Scientist: The target is a polymerase beta nucleotidyltransferase domain-containing protein from unclassified Acidobacteriota, possibly just one domain of it. Its site is a mostly helical surface toward the C-terminus, mixing hydrophobic side chains with charged ones, especially arginines.

The target sequence: MAGLQEGKTVTVTRETVEAALADALTAEPAVVAAYLFGSLARGTAGPLSDVDVALLIRDLGDGEAVCGRTMDELARRLRTSSIDVISLTEAPMPLRYRVVRDGALVVCRDRRVVERFITDTVLHYLDFEPLRNRAFEVMRQAILQNR

The starting design, a 91-residue, three-helix minibinder: SKIEEDIETIEKYANTIREIYATILALAKAGASPEELIELVKALIEVLEELVEFLEEAAKEEKIYEEALEYYKNELEIAKEKKEEFEELAA

Co-folded model of the target and the binder:
Amino acid sequence: MAGLQEGKTVTVTRETVEAALADALTAEPAVVAAYLFGSLARGTAGPLSDVDVALLIRDLGDGEAVCGRTMDELARRLRTSSIDVISLTEAPMPLRYRVVRDGALVVCRDRRVVERFITDTVLHYLDFEPLRNRAFEVMRQAILQNR
Amino acid sequence: SKIEEDIETIEKYANTIREIYATILALAKAGASPEELIELVKALIEVLEELVEFLEEAAKEEKIYEEALEYYKNELEIAKEKKEEFEELAA
Repeated sequence: MAGLQEGKTVTVTRETVEAALADALTAEPAVVAAYLFGSLARGTAGPLSDVDVALLIRDLGDGEAVCGRTMDELARRLRTSSIDVISLTEAPMPLRYRVVRDGALVVCRDRRVVERFITDTVLHYLDFEPLRNRAFEVMRQAILQNR
Repeated sequence: SKIEEDIETIEKYANTIREIYATILALAKAGASPEELIELVKALIEVLEELVEFLEEAAKEEKIYEEALEYYKNELEIAKEKKEEFEELAA
């Protein structure tokens, strides 16, 4: 049975990852949404590129376990271990913002929750207080020096 | 979608606000006149007024914008207070 020893390479594309993710998440009712990000979302993925997935998970307990199970199922379906699955609500704000604005939303189970999350993420990332305070302080000093 | 379009609009205003603050900072360090710097604060106020007006309309349709509206109203009031402060200092 030599011909049956051939492993088949799963082509890692946005389409194959989306299909595998949709299937994997049928067992994960706590997941509200899923994004692809990184090189796959930008269209710059190569043959050895990581599969980067971000999950929006209801606050129902162990998001780490949900991410771990999703990663394991994707690895099995895509026949690769180059997979990263993160929780969006636990991600640092710069990464969270980049995912919601530059990533591809590929699963959405509750549009209102997703829209609120995107809005909150955008507004928190765009906080002006540090830049505002610095700009006005330097301006104050400049005006005083010109007196 | 409408919400996606509204978020894009908010982002465009926010980027303009960031650019104005960055310009104030750079020109103040470079020795720009108080009059030039105050004109930038006036431009900032105009952009904030437009964004607040946009958010007032958006929040009538979607409660998710109510926090953003409150945030930018506060930013507008700060900018107006600072304009008055800087005009007095420059006088």

Colleague: All structures and outcomes here come from computational prediction, with nothing measured in a lab. Each candidate is built from and compared with the template, meaning the best design so far.

Scientist: What happens with Ile17Leu in the binder's helix 1, plus Ile64Ala and Glu75Leu in helix 3?

Colleague: That candidate ranks worse. Leu17 still meets target Phe128, and Ala64 trades contact with target Arg116 for a backbone hydrogen bond to Thr119. Leu75 stays against target Arg132 but cannot form glutamate's salt bridge. That lost charge pair is a plausible cost, though the three changes cannot be separated here.

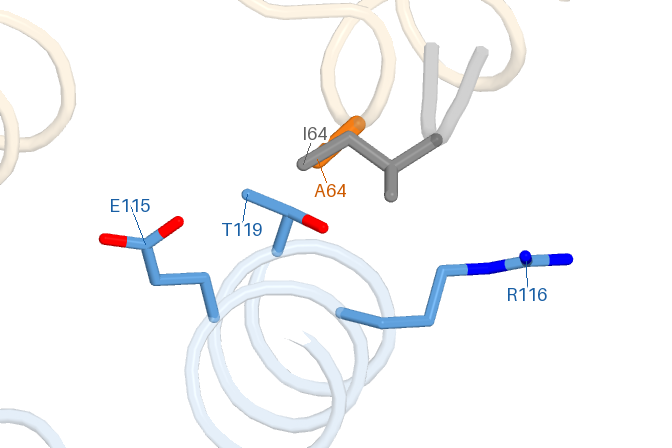
Ile64Ala beside target Glu115, Arg116 and Thr119, with the old side chain gray, the new one orange and target residues blue. Each close-up shows one of several predicted models, with close polar atoms joined by dashes; the discussion ignores those that don't recur across predictions.

Scientist: And Glu11Arg in helix 1, together with Glu75Leu?

Colleague: Predicted affinity falls. Binder Glu11 hydrogen-bonds to target Tyr97 and forms a salt bridge with Arg101; arginine loses both and puts positive charge against positive. Leu75 shifts to target Phe128, giving up the Arg132 bridge. Removing acids that face arginines probably hurts, but either change could be responsible.

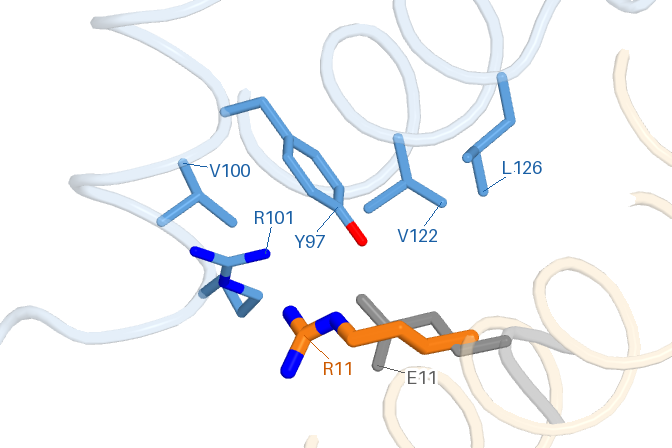
Glu11Arg with target Tyr97, Arg101, Val122 and Leu126.

Scientist: What about Glu62Ser, in the loop before helix 3, with Ile64Ala?

Colleague: The pair scores above the starting design and becomes the template. Ser62 gives up a salt bridge to target Arg112 and only grazes Glu115. Ala64 nestles against target Glu115 and Arg116, its backbone hydrogen-bonding to Thr119. Binder Ile7 also gains contact with target Arg101, and binder Tyr72 with Leu123. Smaller side chains may let this end settle better, although neither change is isolated.

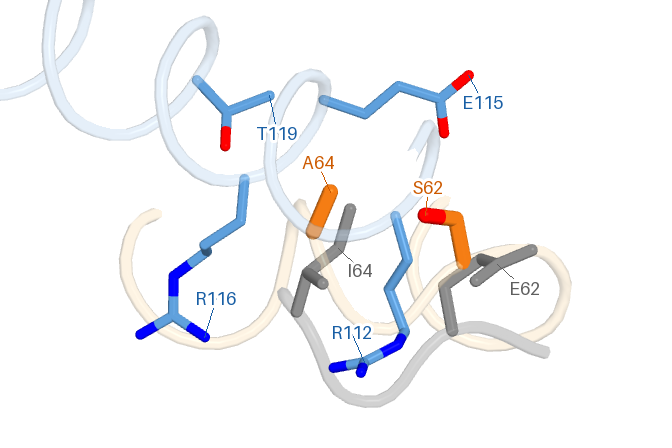
Ile64Ala and Glu62Ser near target Arg112, Glu115, Arg116 and Thr119.

Scientist: How do Leu25Glu, Leu37Gln and Glu85Arg fare, one in each helix?

Colleague: Computed binding goes down sharply. Glu25 gains a salt bridge with target Arg134 but loses touch with Ala135. Gln37 sets a polar group against target Met139, and Arg85 forfeits the salt bridge to Arg140. The new bridge may be poor compensation for breaking another and making a hydrophobic patch more polar.

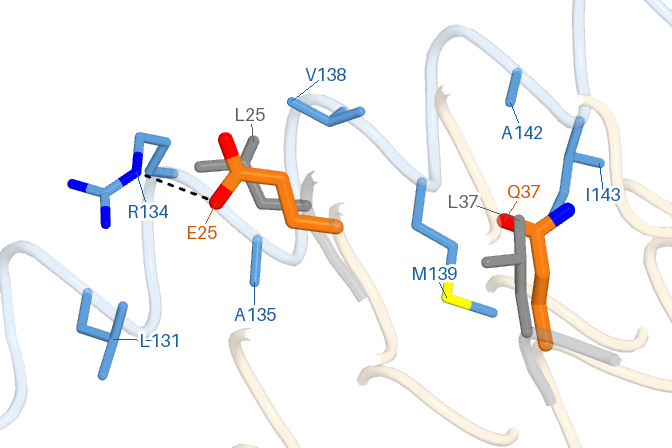
Leu25Glu and Leu37Gln near target Arg134, Ala135, Val138 and Met139.

Scientist: What does Thr16Asn do in helix 1?

Colleague: It ranks about the same, so the template stays. Neither threonine nor asparagine makes a lasting contact with the target, which fits the lack of effect.

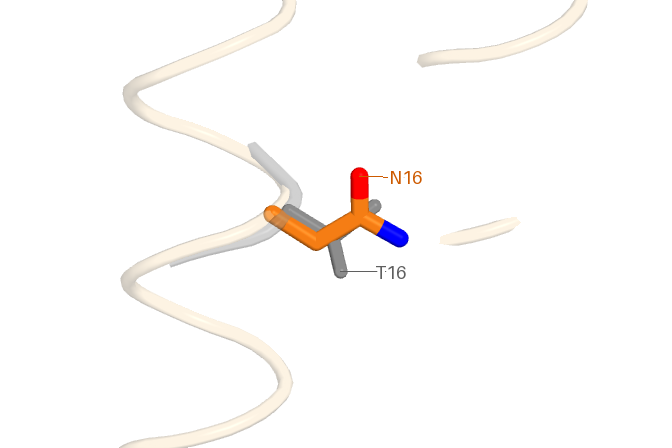
Thr16Asn, with no target residue close enough to be drawn.

Scientist: And Tyr71Val in helix 3?

Colleague: It is predicted to diminish binding greatly. Binder Tyr71 lies against target Leu123 and hydrogen-bonds to Asp127 and the backbone of Phe128. Valine keeps the Leu123 contact but has neither the reach nor the hydroxyl for those bonds. As the only change, it suggests that this tyrosine is an anchor to the target's loop.

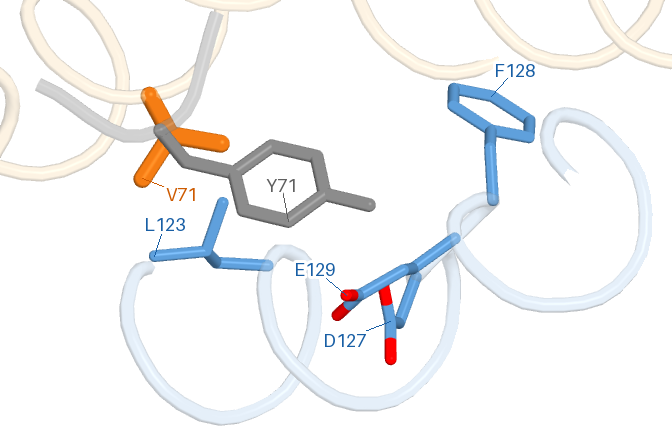
Tyr71Val with target Leu123, Asp127, Phe128 and Glu129.

Scientist: What about its neighbor, with Tyr72Val?

Colleague: That scores below the template. Binder Tyr72 rests on target Leu123 and Phe128, whereas valine only brushes Leu126. The pose shifts too, with binder Ile7 leaving target Ile118, Thr119 and Val122 for Val100. The ring's bulk seems to help seat the binder.

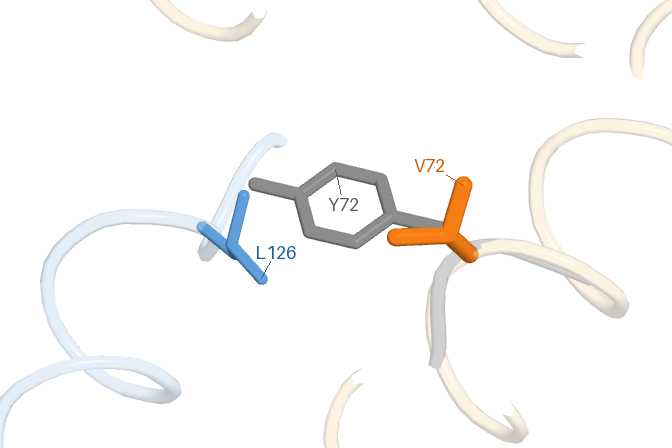
Tyr72Val near target Leu126, with the old binder laid onto the new pose.

Scientist: Suppose we combine Tyr13His in helix 1 and Lys82Glu in helix 3?

Colleague: Predicted affinity holds about level, and neither is kept. Position 13 has no stable target contact either way. Glu82 preserves lysine's contact with target Phe136 and adds a salt bridge to Arg140. Binder Glu85 already pairs with that arginine, so another acid may add little.

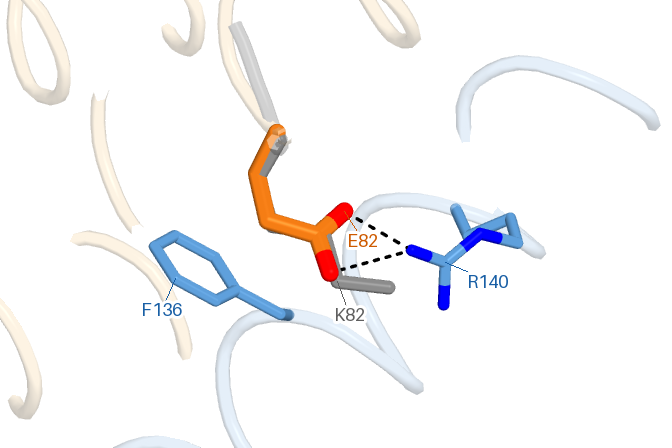
Lys82Glu beside target Phe136 and Arg140.

Scientist: How does Ala28Arg in helix 1 come out?

Colleague: It ranks far worse. Binder Ala28 sits against target Val138, but with arginine the prediction finds no reliable arrangement of the complex, so its contacts cannot be read. A long, charged side chain probably does not fit where a methyl group did.

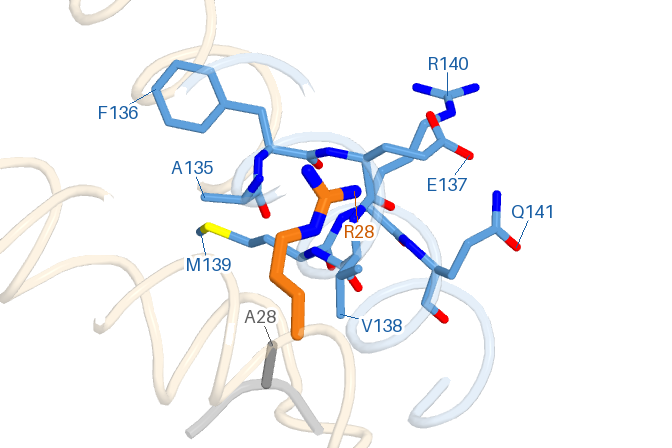
Ala28Arg laid onto the earlier design's pose, near target Ala135, Val138 and Met139.

Scientist: And Ile7Arg in helix 1 with Leu37Ile in helix 2?

Colleague: Predicted affinity falls steeply. Binder Ile7 fits among target Arg101, Ile118, Thr119 and Val122. Arginine gains hydrogen bonds to the backbone of Val100 and Arg101 but leaves Thr119 and Val122, and binder Glu11 loses its salt bridge. Ile37 still meets target Met139. I suspect the charge entering a largely hydrophobic spot, though it is not isolated.

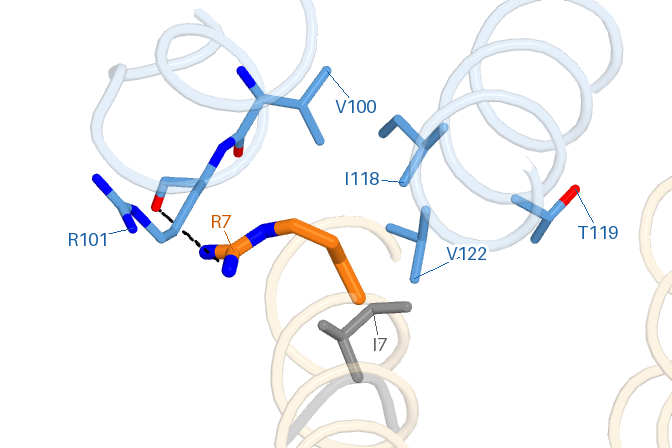
Ile7Arg among target Val100, Arg101, Ile118, Thr119 and Val122.

Scientist: What follows from Glu11Ala with Glu67Arg, the latter in helix 3?

Colleague: Computed binding goes down. Ala11 cannot make the polar bonds to target Tyr97 and Arg101. Binder Glu67 pairs with target Arg116, touches Leu123 and lies near the like-charged Asp120; arginine pairs with Asp120 instead and loses the other contacts. Relieving that repulsion apparently does not offset the combined losses.

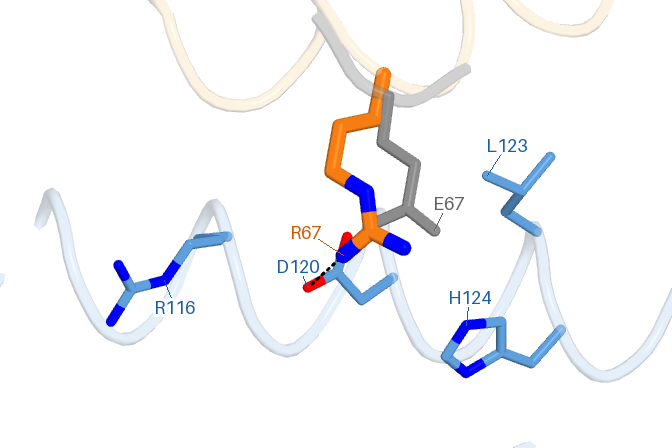
Glu67Arg with target Arg116, Asp120, Leu123 and His124.

Scientist: What about Glu11Arg with Pro34Ala in helix 2?

Colleague: This candidate scores far below the template. Arg11 again lacks the hydrogen bond to target Tyr97 and the bridge to Arg101. Ala34 keeps proline's contact with target Ile143 but loses Asn146. Every replacement of binder Glu11 so far comes with a decline, which suggests the acid matters, although each has a companion change.

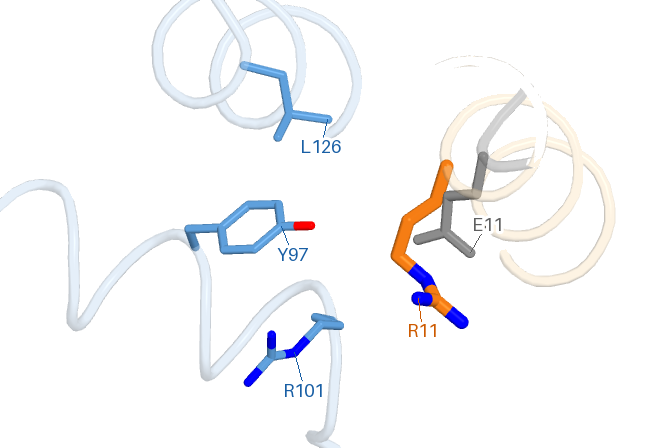
Glu11Arg beside target Tyr97, Arg101 and Leu126.

Scientist: And Ala64Gly, near the start of helix 3?

Colleague: It ranks worse. Glycine only skims target Glu115, Arg116 and Thr119, losing alanine's close fit and backbone hydrogen bond. Binder Ile7 also slips away from target Arg101 and Thr119. Alanine's methyl group may supply just enough contact, and alanine generally supports a helix better than flexible glycine.

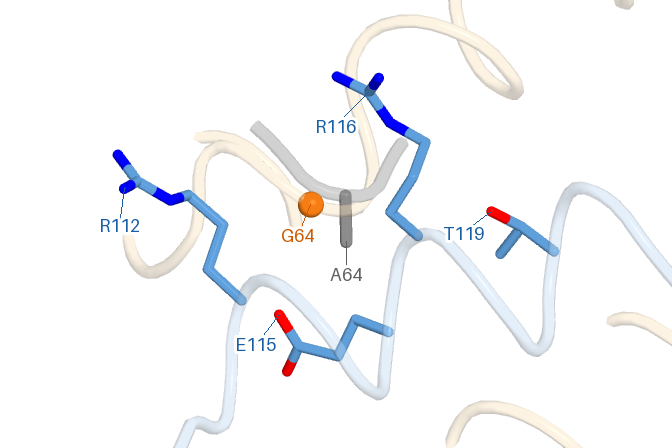
Ala64Gly near target Arg112, Glu115, Arg116 and Thr119.

Scientist: How about Ile17Val with Glu67Phe?

Colleague: Together they are predicted to diminish binding severely. Val17 still reaches target Phe128, with a smaller side chain. Phe67 retains contact with target Leu123 but loses the Arg116 salt bridge. An aromatic ring may suit the space between Arg116 and Asp120 poorly, though the valine could contribute too.

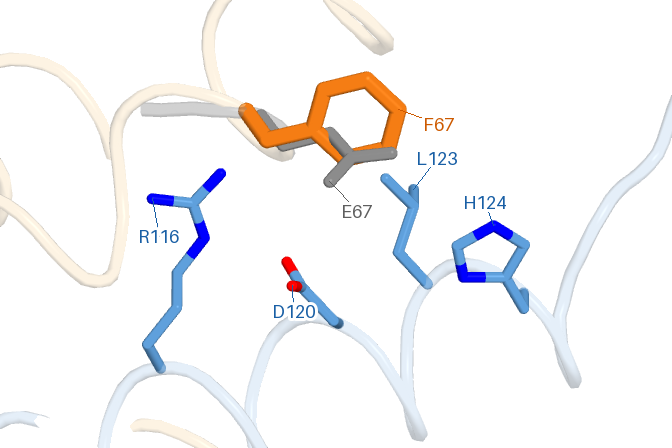
Glu67Phe with target Arg116, Asp120, Leu123 and His124.

Scientist: And Ile17Val with Ile78Asp in helix 3?

Colleague: Computed binding goes down a long way. Val17 again touches target Phe128. Binder Ile78 leans on target Arg132, while aspartate scarcely reaches it or Phe136 and forms no salt bridge. The hydrocarbon part of an arginine can serve as a hydrophobic surface, which may be its role here. Still, Ile17Val appears in both of these large declines and could share the blame.

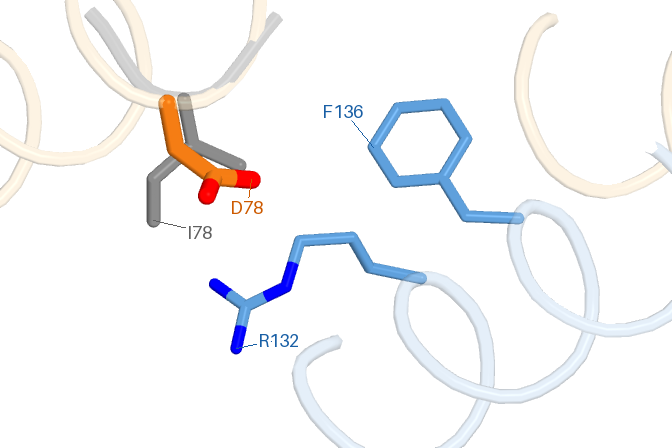
Ile78Asp near target Arg132 and Phe136.

Scientist: What happens with Thr16Asn and Ile24Val in helix 1, plus Glu67Asp?

Colleague: Predicted affinity rises, and all three enter the template. Asn16 remains off the interface, and Val24 keeps the contacts with target Ala135 and Met139. Asp67 preserves the Arg116 salt bridge, still lies near Asp120, and no longer touches Leu123. Since Thr16Asn alone is neutral, the two shorter side chains are likelier causes, but the contacts do not explain the gain.

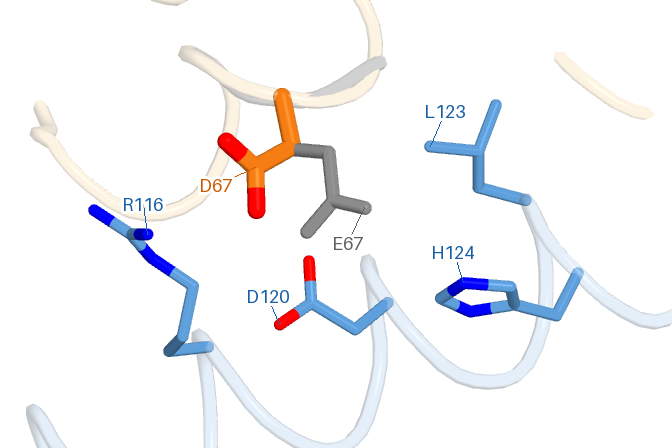
Glu67Asp with target Arg116, Asp120, Leu123 and His124.

Scientist: What does Leu37Thr do in helix 2?

Colleague: It scores about even with the template, which stays as it is. Threonine still touches target Met139, and binder Ile38 joins in. This position seems to tolerate a smaller, partly polar residue, perhaps because its neighbor helps cover the methionine.

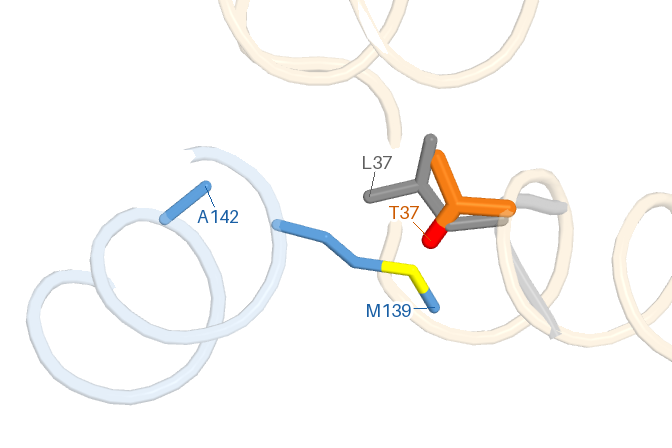
Leu37Thr beside target Met139 and Ala142.

Scientist: And Tyr21Gly, in helix 1?

Colleague: It is predicted to boost binding and is carried forward. Binder Tyr21 presses against target Leu131, Arg132, Ala135 and Phe136, while glycine makes only glancing contacts. Elsewhere, binder Glu11 and Arg18 gain contact with target Leu126, and Arg18 hydrogen-bonds to the backbone of Asp127. Binder Tyr72 leaves Phe128, and Glu75 no longer lies snugly against Arg132, though their salt bridge persists. Removing the ring may let helix 1 settle closer, so even a residue rich in contacts can be in the way.

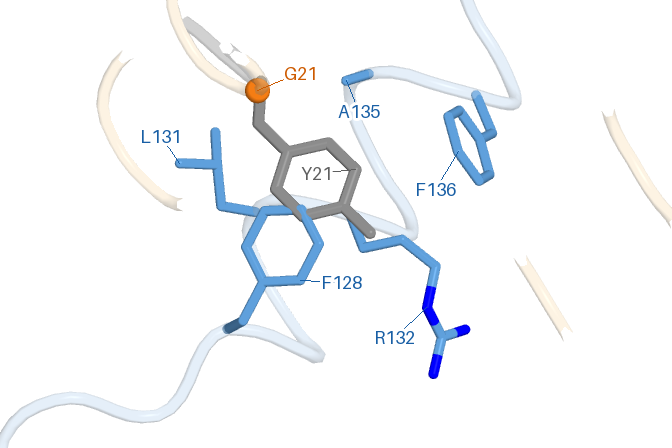
Tyr21Gly with target Phe128, Leu131, Arg132, Ala135 and Phe136.

Scientist: Which design comes out best overall?

Colleague: The one carrying Thr16Asn, Tyr21Gly, Ile24Val, Glu62Ser, Ile64Ala and Glu67Asp. It ranks far better than the start and has a confidently predicted interface, though whether it really binds is unknown.

Its sequence: SKIEEDIETIEKYANNIREIGATVLALAKAGASPEELIELVKALIEVLEELVEFLEEAAKESKAYEDALEYYKNELEIAKEKKEEFEELAA

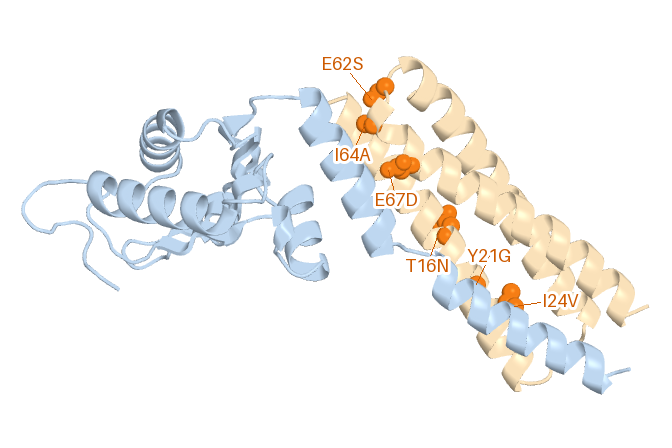
The whole final complex, with the target pale blue, the binder pale orange and side chains that differ from the start as orange spheres.

Scientist: So what does this target want from a binder?

Colleague: The predictions favor aromatic anchors in the middle of helix 3: binder Tyr71 bonding to the target's Asp127 loop, and Tyr72 against Leu123. They favor small residues where the fit appears tight, with binder Gly21 near target Ala135, Ala28 against Val138, and Ala64 by Glu115 and Thr119.

Less certainly, since the evidence comes from combined changes, they favor acids at binder positions 11, 67, 75 and 85, facing target Arg101, Arg116, Arg132 and Arg140. The same caution applies to hydrophobic residues at binder positions 7, 17, 25 and 78, against target Val122, Phe128, Val138 and the stem of Arg132. Binder positions 13, 16, 37 and 82 appear to tolerate the replacements tried.

The predictions argue against shrinking either anchoring tyrosine to valine, putting arginine at binder position 28, or trimming Ala64 to glycine. They also discourage reversing the paired acids or placing charges in the hydrophobic contacts, even where a new salt bridge or hydrogen bond appears.